# Substitutions in a minibinder against a CobB/CobQ-like protein

The target is a CobB/CobQ-like glutamine amidotransferase domain-containing protein from a Deltaproteobacteria bacterium.

Target sequence: MHCETLSANRDLLEGVRDAASRGMPIYAECGGFMFLMHSIRDLSGREYPMAGVFPMVCEMEPRLRALGYREITTRCNSLLGPPGTMVRGHEFHYSNADLKDKRLNRVYEIIDRKGNTCTREGFVQDNVLGSYIHLHWGSNPRVAQSFVDVCRRQKDMPDNNRSVP

Starting binder: MSKDEERKRRFLALLKRTPEYRELAEAAERANEEDRNAIYGEALEDFADGRPEPDPNDPDYQQLQKDFNDPEFREFFRRLQ

A model of the two together, with the target as the first chain:
Amino acid sequence: MHCETLSANRDLLEGVRDAASRGMPIYAECGGFMFLMHSIRDLSGREYPMAGVFPMVCEMEPRLRALGYREITTRCNSLLGPPGTMVRGHEFHYSNADLKDKRLNRVYEIIDRKGNTCTREGFVQDNVLGSYIHLHWGSNPRVAQSFVDVCRRQKDMPDNNRSVP
Amino acid sequence: MSKDEERKRRFLALLKRTPEYRELAEAAERANEEDRNAIYGEALEDFADGRPEPDPNDPDYQQLQKDFNDPEFREFFRRLQ
């Protein structure tokens, strides 16, 4: 993640935040999810403001903090489709963020390779869906169609006819 | 190159060709040795459980299926965990 370059690009940060607030569909994983957070603190302790769609602060760490197979099931309508949509994926990252804030809307229920329940993710704000989980959309081909369908509906709405550059 | 390093090299190549695992493979290339071994161990567990869907004609995948029954390979796999 190139935090210094991203945080300095004020037009990009503001453009993404504005598009999110107007209902533009945005799907983000891991580094992309971190970009949508309030800020990222790098290994040296320096804090870089991000798009601020989500309130979390990400702290980078020198050691791997998450690693493994994940299988998600959605519990409500989302960019990925109707409730009960199942998608395989994995998680790996060197970051730490408070994912247990009760104010956060989340749509994934997540299990690991052994069937153990993981902390819920799939954070939603407006039409933005973000998570650390890397989803393999090929494991459920209806997911791509769902995202395209949501984008078509938003394109037809006057207030949401802008795109982030 | 040791047998263990050749096994890792072949597995990394298979991961790069398995769409679900391409990003994890790239992370393994950038990681220190300890984290890279952890990534290989987790991914090998997934292959042992039959969860990935690589090209069934991939010769490295076909060899890996045989390797899971090889005692020497199983010891290598154990060392990653």

Every structure and outcome here was computed by a prediction model, and none was measured in a laboratory.

## The loop beside target H136

Predicted affinity fell with the binder substitution E20->R. The glutamate had formed a salt bridge with target R88 and rested against target H136, whereas arginine kept only the H136 contact. Reversing the charge near R88 probably contributed, though binder E23 and R51 also lost hydrogen bonds. The starting design remained the baseline.

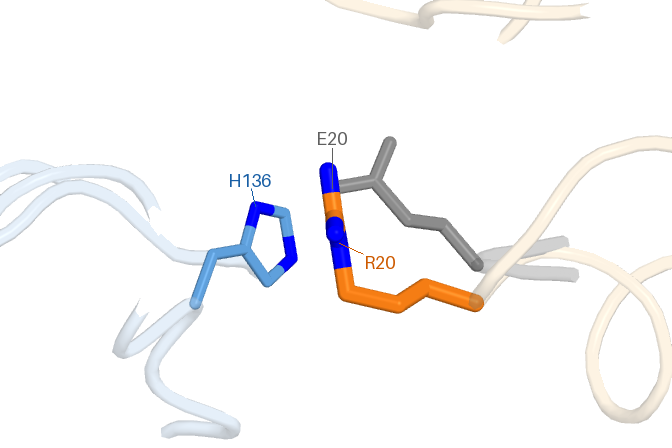
E20->R near target H136, with the old binder overlaid on the new pose; in close-ups the old side chain is gray, the new one orange and target residues blue. In every panel, a dashed line is a polar contact in that particular model; the text follows the consensus of the predictions, so the two can differ.

## Helix 3 and target R113

D46->W ranked about level with the baseline and was not kept. In the binder's third helix, the aspartate had paired with target R113, while the broad tryptophan ring lay across target L67, G68, Y69 and H90. Binder E20 also lost its salt bridge to target R88, so new packing may have just offset the lost charge pairs.

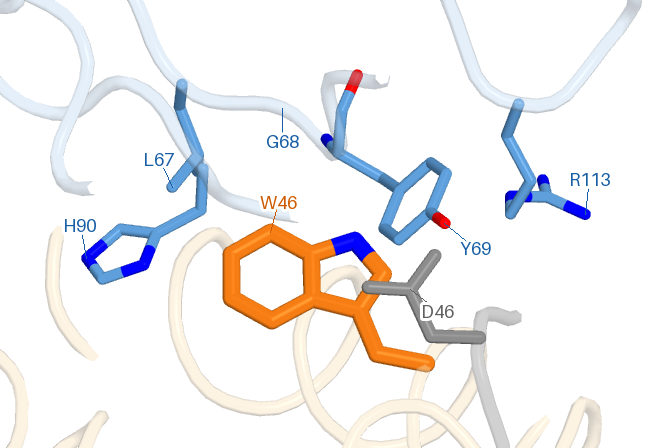
D46->W with target L67, G68, Y69, H90 and R113.

Next door, E45->W was predicted to be harmless, but brought no gain and was set aside. Both side chains leaned on target R113. Binder D46 lost its salt bridge to that arginine with no apparent net cost.

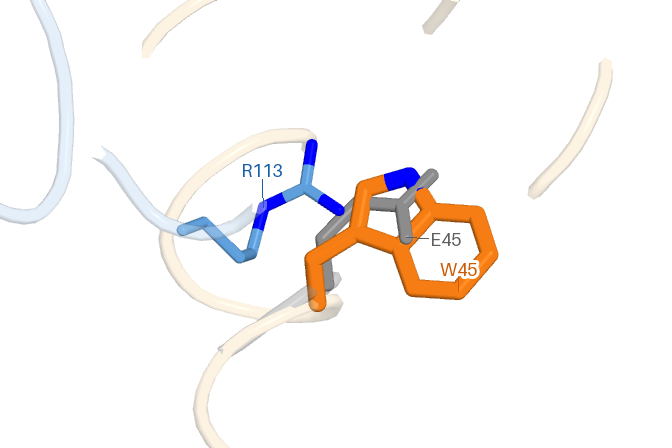
E45->W beside target R113.

The D46->L mutant scored below the baseline. Leucine touched target Y69 and R113 but gave up the aspartate's salt bridge, and the bridge from binder E20 to target R88 disappeared too. Being smaller than tryptophan, leucine probably covered too little surface to repay those losses.

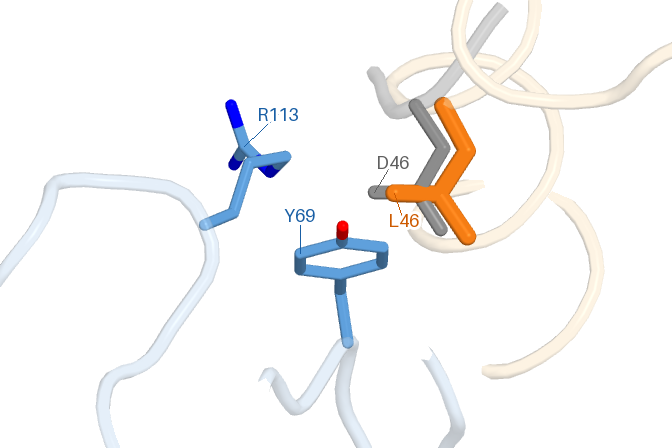
D46->L with target Y69 and R113.

## Around target L67, H90, F92 and Y94

Shortening a helix 3 side chain with I39->V left the prediction essentially unchanged, and isoleucine stayed. It had contacted target L67, while valine met target F92 instead, apparently an even trade between hydrophobic partners.

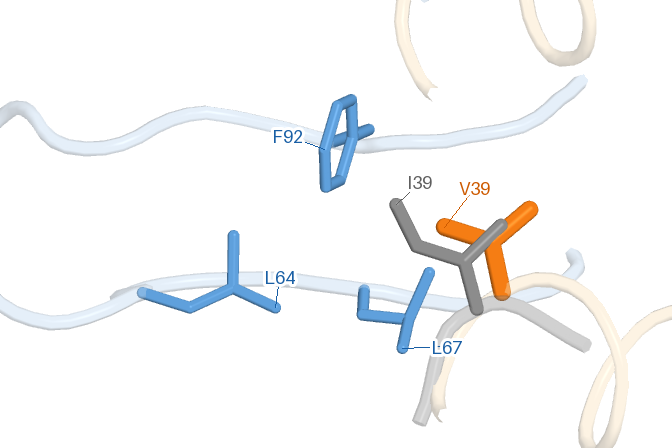
I39->V among target L64, L67 and F92.

Y21->F came out neither ahead nor behind in the prediction and was not adopted. This loop tyrosine had only grazed target Y69, and phenylalanine settled against target H90. The tyrosine hydroxyl seemed to contribute little in this design.

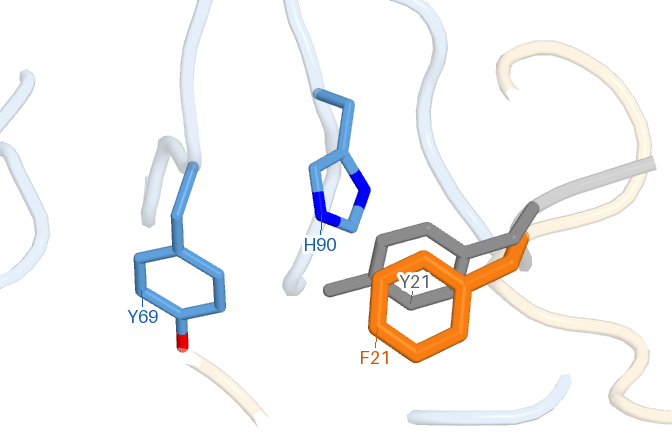
Y21->F with target Y69 and H90.

With D35->A, predicted affinity fell sharply. The helix 3 aspartate had sat against target L64 and Y94 and hydrogen-bonded to Y94. Alanine cannot make that side-chain bond, and the mutant could not be placed reliably on the target, which suggested that D35 helped anchor the binder.

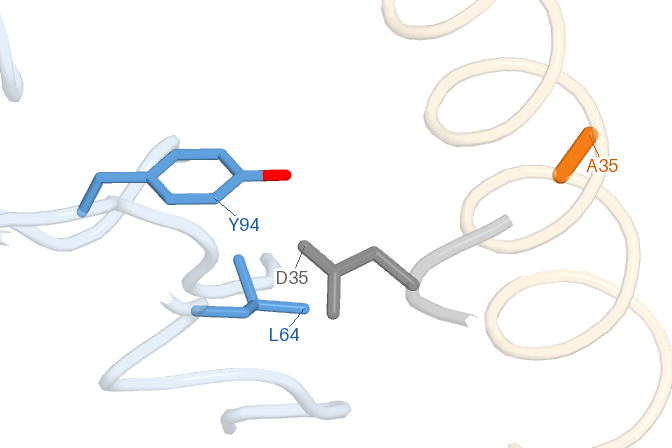
D35->A near target L64 and Y94, with the mutant overlaid on the earlier design's pose.

## The borders of helix 3

The E45->L mutant ranked alongside the baseline and did not replace it. Leucine rested on target R113 just as glutamate and tryptophan had, so this contact appeared to need no particular charge or shape.

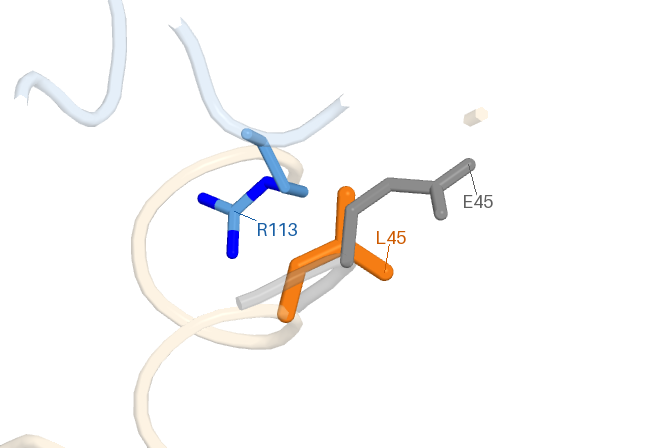
E45->L beside target R113.

A31->S made no real difference to the prediction and was dropped. In the loop before helix 3, alanine had brushed target Y94, and serine brushed both F92 and Y94. The added hydroxyl found no hydrogen-bond partner on the target.

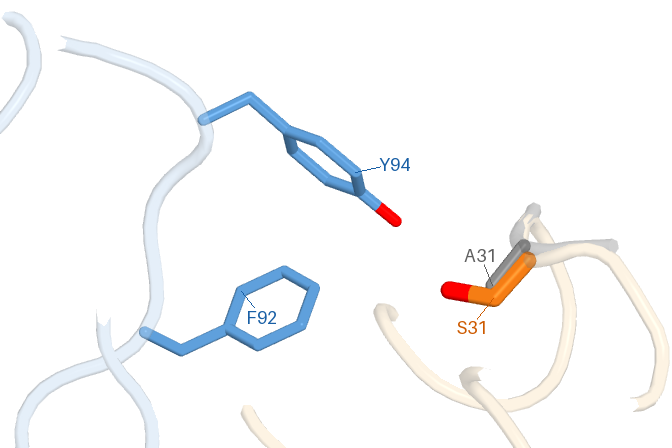
A31->S near target F92 and Y94.

In the loop after helix 3, R51->E was predicted to be harmful. The arginine had lain against target Y69 and R113, hydrogen-bonded to the R113 backbone, and used its own backbone to bond with target R88. Glutamate kept the Y69 contact and gained a salt bridge to R88 but lost the rest. One charge pair apparently could not replace that network.

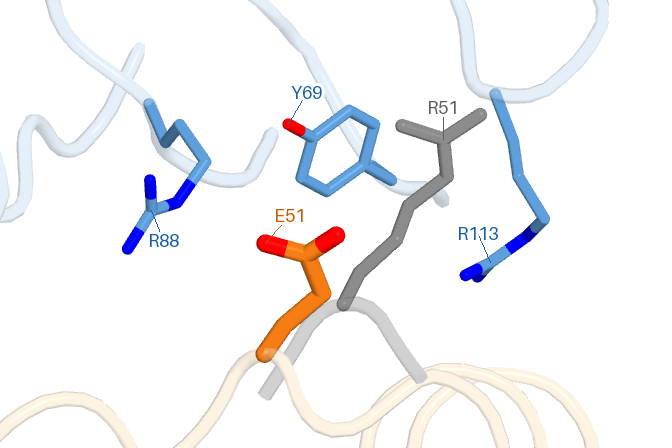
R51->E with target Y69, R88 and R113.

A38->S ranked lower than the baseline. Both residues made only glancing contact with target L67, which did not explain the drop. Elsewhere, binder E20 lost its bridge to target R88 and binder R51 let go of target R113. Serine favors helices less than alanine does and may have unsettled helix 3.

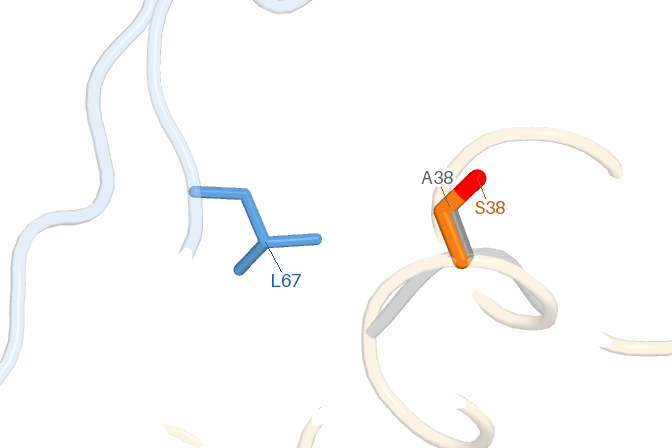
A38->S near target L67.

## The surface from target H136 to G138

Predicted affinity rose with E20->Y, and this mutant became the baseline. Tyrosine gave up the salt bridge to target R88 but kept the H136 contact and added a hydrogen bond to the backbone of target G138. Binder Y21 also came to rest on H136.

Arginine at this position had lost the same bridge and caused similar shifts at binder E23, E42 and R51, yet had ranked lower. The likely differences were the G138 bond, the extra aromatic packing and the absence of a positive charge near R88.

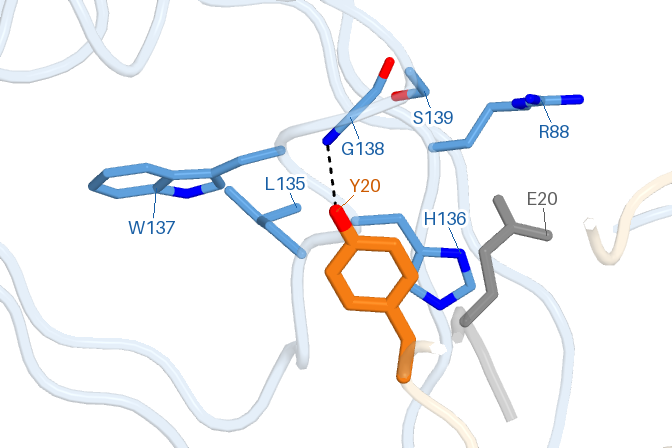
E20->Y with target R88, L135, H136, W137, G138 and S139.

## The contacts at target Y94

On the new baseline, D35->N came out far behind in the prediction. Asparagine is close to aspartate in size and can also hydrogen-bond, yet no trustworthy binding pose emerged. The contact with target Y94 may depend on the carboxylate's charge or its particular bonding geometry.

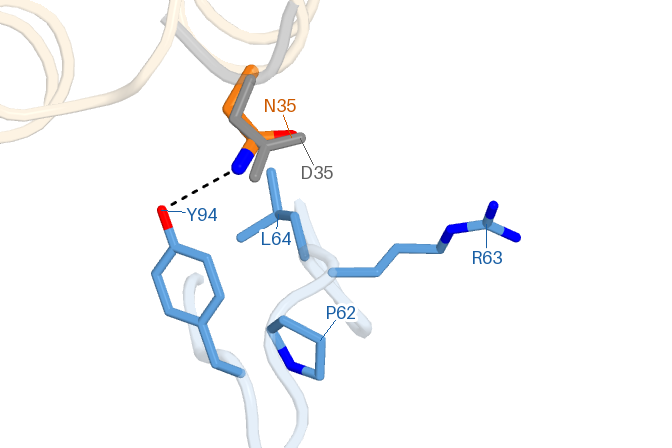
D35->N with target P62, R63, L64 and Y94.

D35->L also scored far below the baseline. Leucine might have suited the hydrophobic target L64, but it could not supply the hydrogen bond to target Y94, and the pose was again uncertain. Small, neutral polar and hydrophobic replacements had all fared badly, pointing to a need for the acidic group.

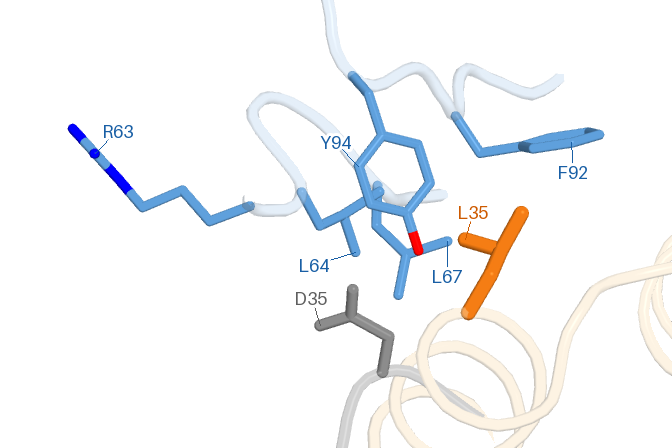
D35->L with target R63, L64, L67, F92 and Y94.

In helix 2, A27->H was predicted to be very harmful. Alanine had fitted against target F92, and histidine kept that contact while adding packing and a hydrogen bond with target Y94. These gains did not account for the result. The larger, polar ring may have crowded a tight spot, and binder E42 did lose contact with target G68.

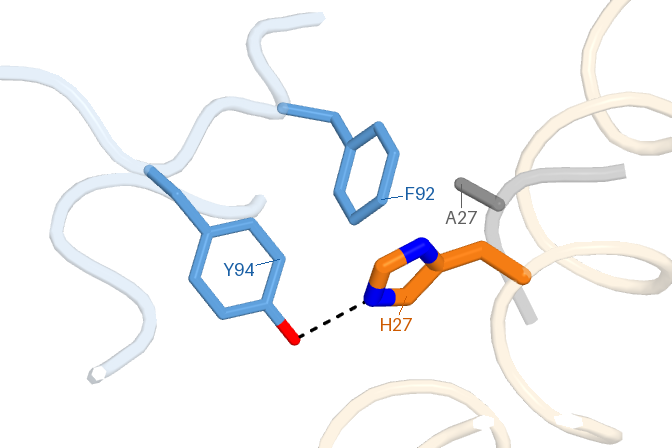
A27->H with target F92 and Y94.

## Helix 3 along the target strand

E45->W, now combined with Y20, ranked about the same as the baseline and was not retained. Tryptophan leaned on target R113 as glutamate had, while binder D46 and D49 lost their salt bridges to it and binder E42 lost a backbone hydrogen bond. Either these bonds mattered little or the ring made up for them.

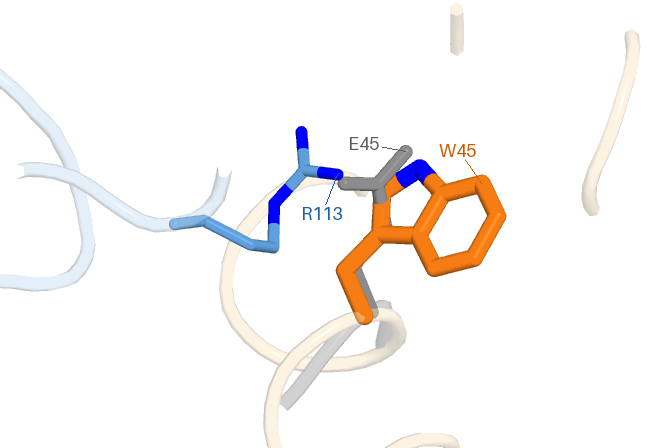
E45->W beside target R113.

D46->W on the Y20 baseline came out ahead in the prediction and was kept. Tryptophan again exchanged the R113 salt bridge for a broad contact with target L67, G68, Y69 and H90. Binder Y21 reached target H90, binder I39 reached target F92, and binder R51 regained its hydrogen bond to the R113 backbone.

The same substitution had been neutral in the starting design, where it also cost the bridge between binder E20 and target R88. With Y20 there was no such bridge to lose, which may be why the new packing yielded a net gain.

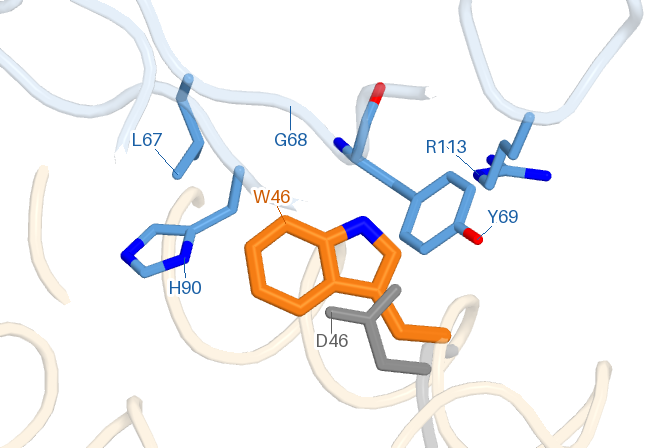
D46->W with target L67, G68, Y69, H90 and R113.

## The whole interface

The best design carried E20->Y/D46->W. It ranked far higher than the starting binder, and its interface was predicted with confidence.

Final binder: MSKDEERKRRFLALLKRTPYYRELAEAAERANEEDRNAIYGEALEWFADGRPEPDPNDPDYQQLQKDFNDPEFREFFRRLQ

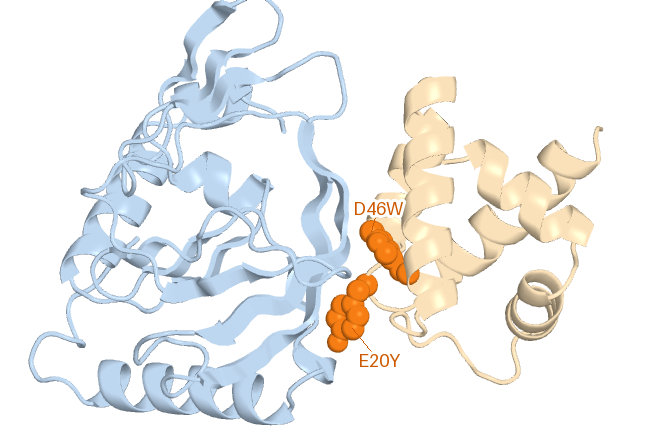
The final complex, with the target pale blue, the binder pale orange and the side chains that differ from the start as orange spheres.

The predictions favored aspartate at binder position 35, hydrogen-bonded to target Y94, and tolerated none of the replacements tried. They also favored tyrosine at 20, against target H136 and the G138 backbone, and with it tryptophan at 46, spanning target L67 to Y69 and H90.

Around target F92, the preferred design kept a small alanine at 27 and hydrophobic residues at 24 and 39. Arginine at 51 linked the binder to target Y69, E71, R88 and R113. The acidic binder residues E42, E45 and D49 paired with R113, and binder E53 with R88. Position 45 was nonetheless permissive, and conservative changes at 21, 31 and 39 were tolerated.

The substitutions to avoid, by these predictions, were any loss of D35, histidine at 27, arginine at 20, serine at 38, leucine at 46 and glutamate at 51. Overall, the target appeared to reward well-placed aromatic rings over individual salt bridges, provided the anchor at Y94 stayed intact.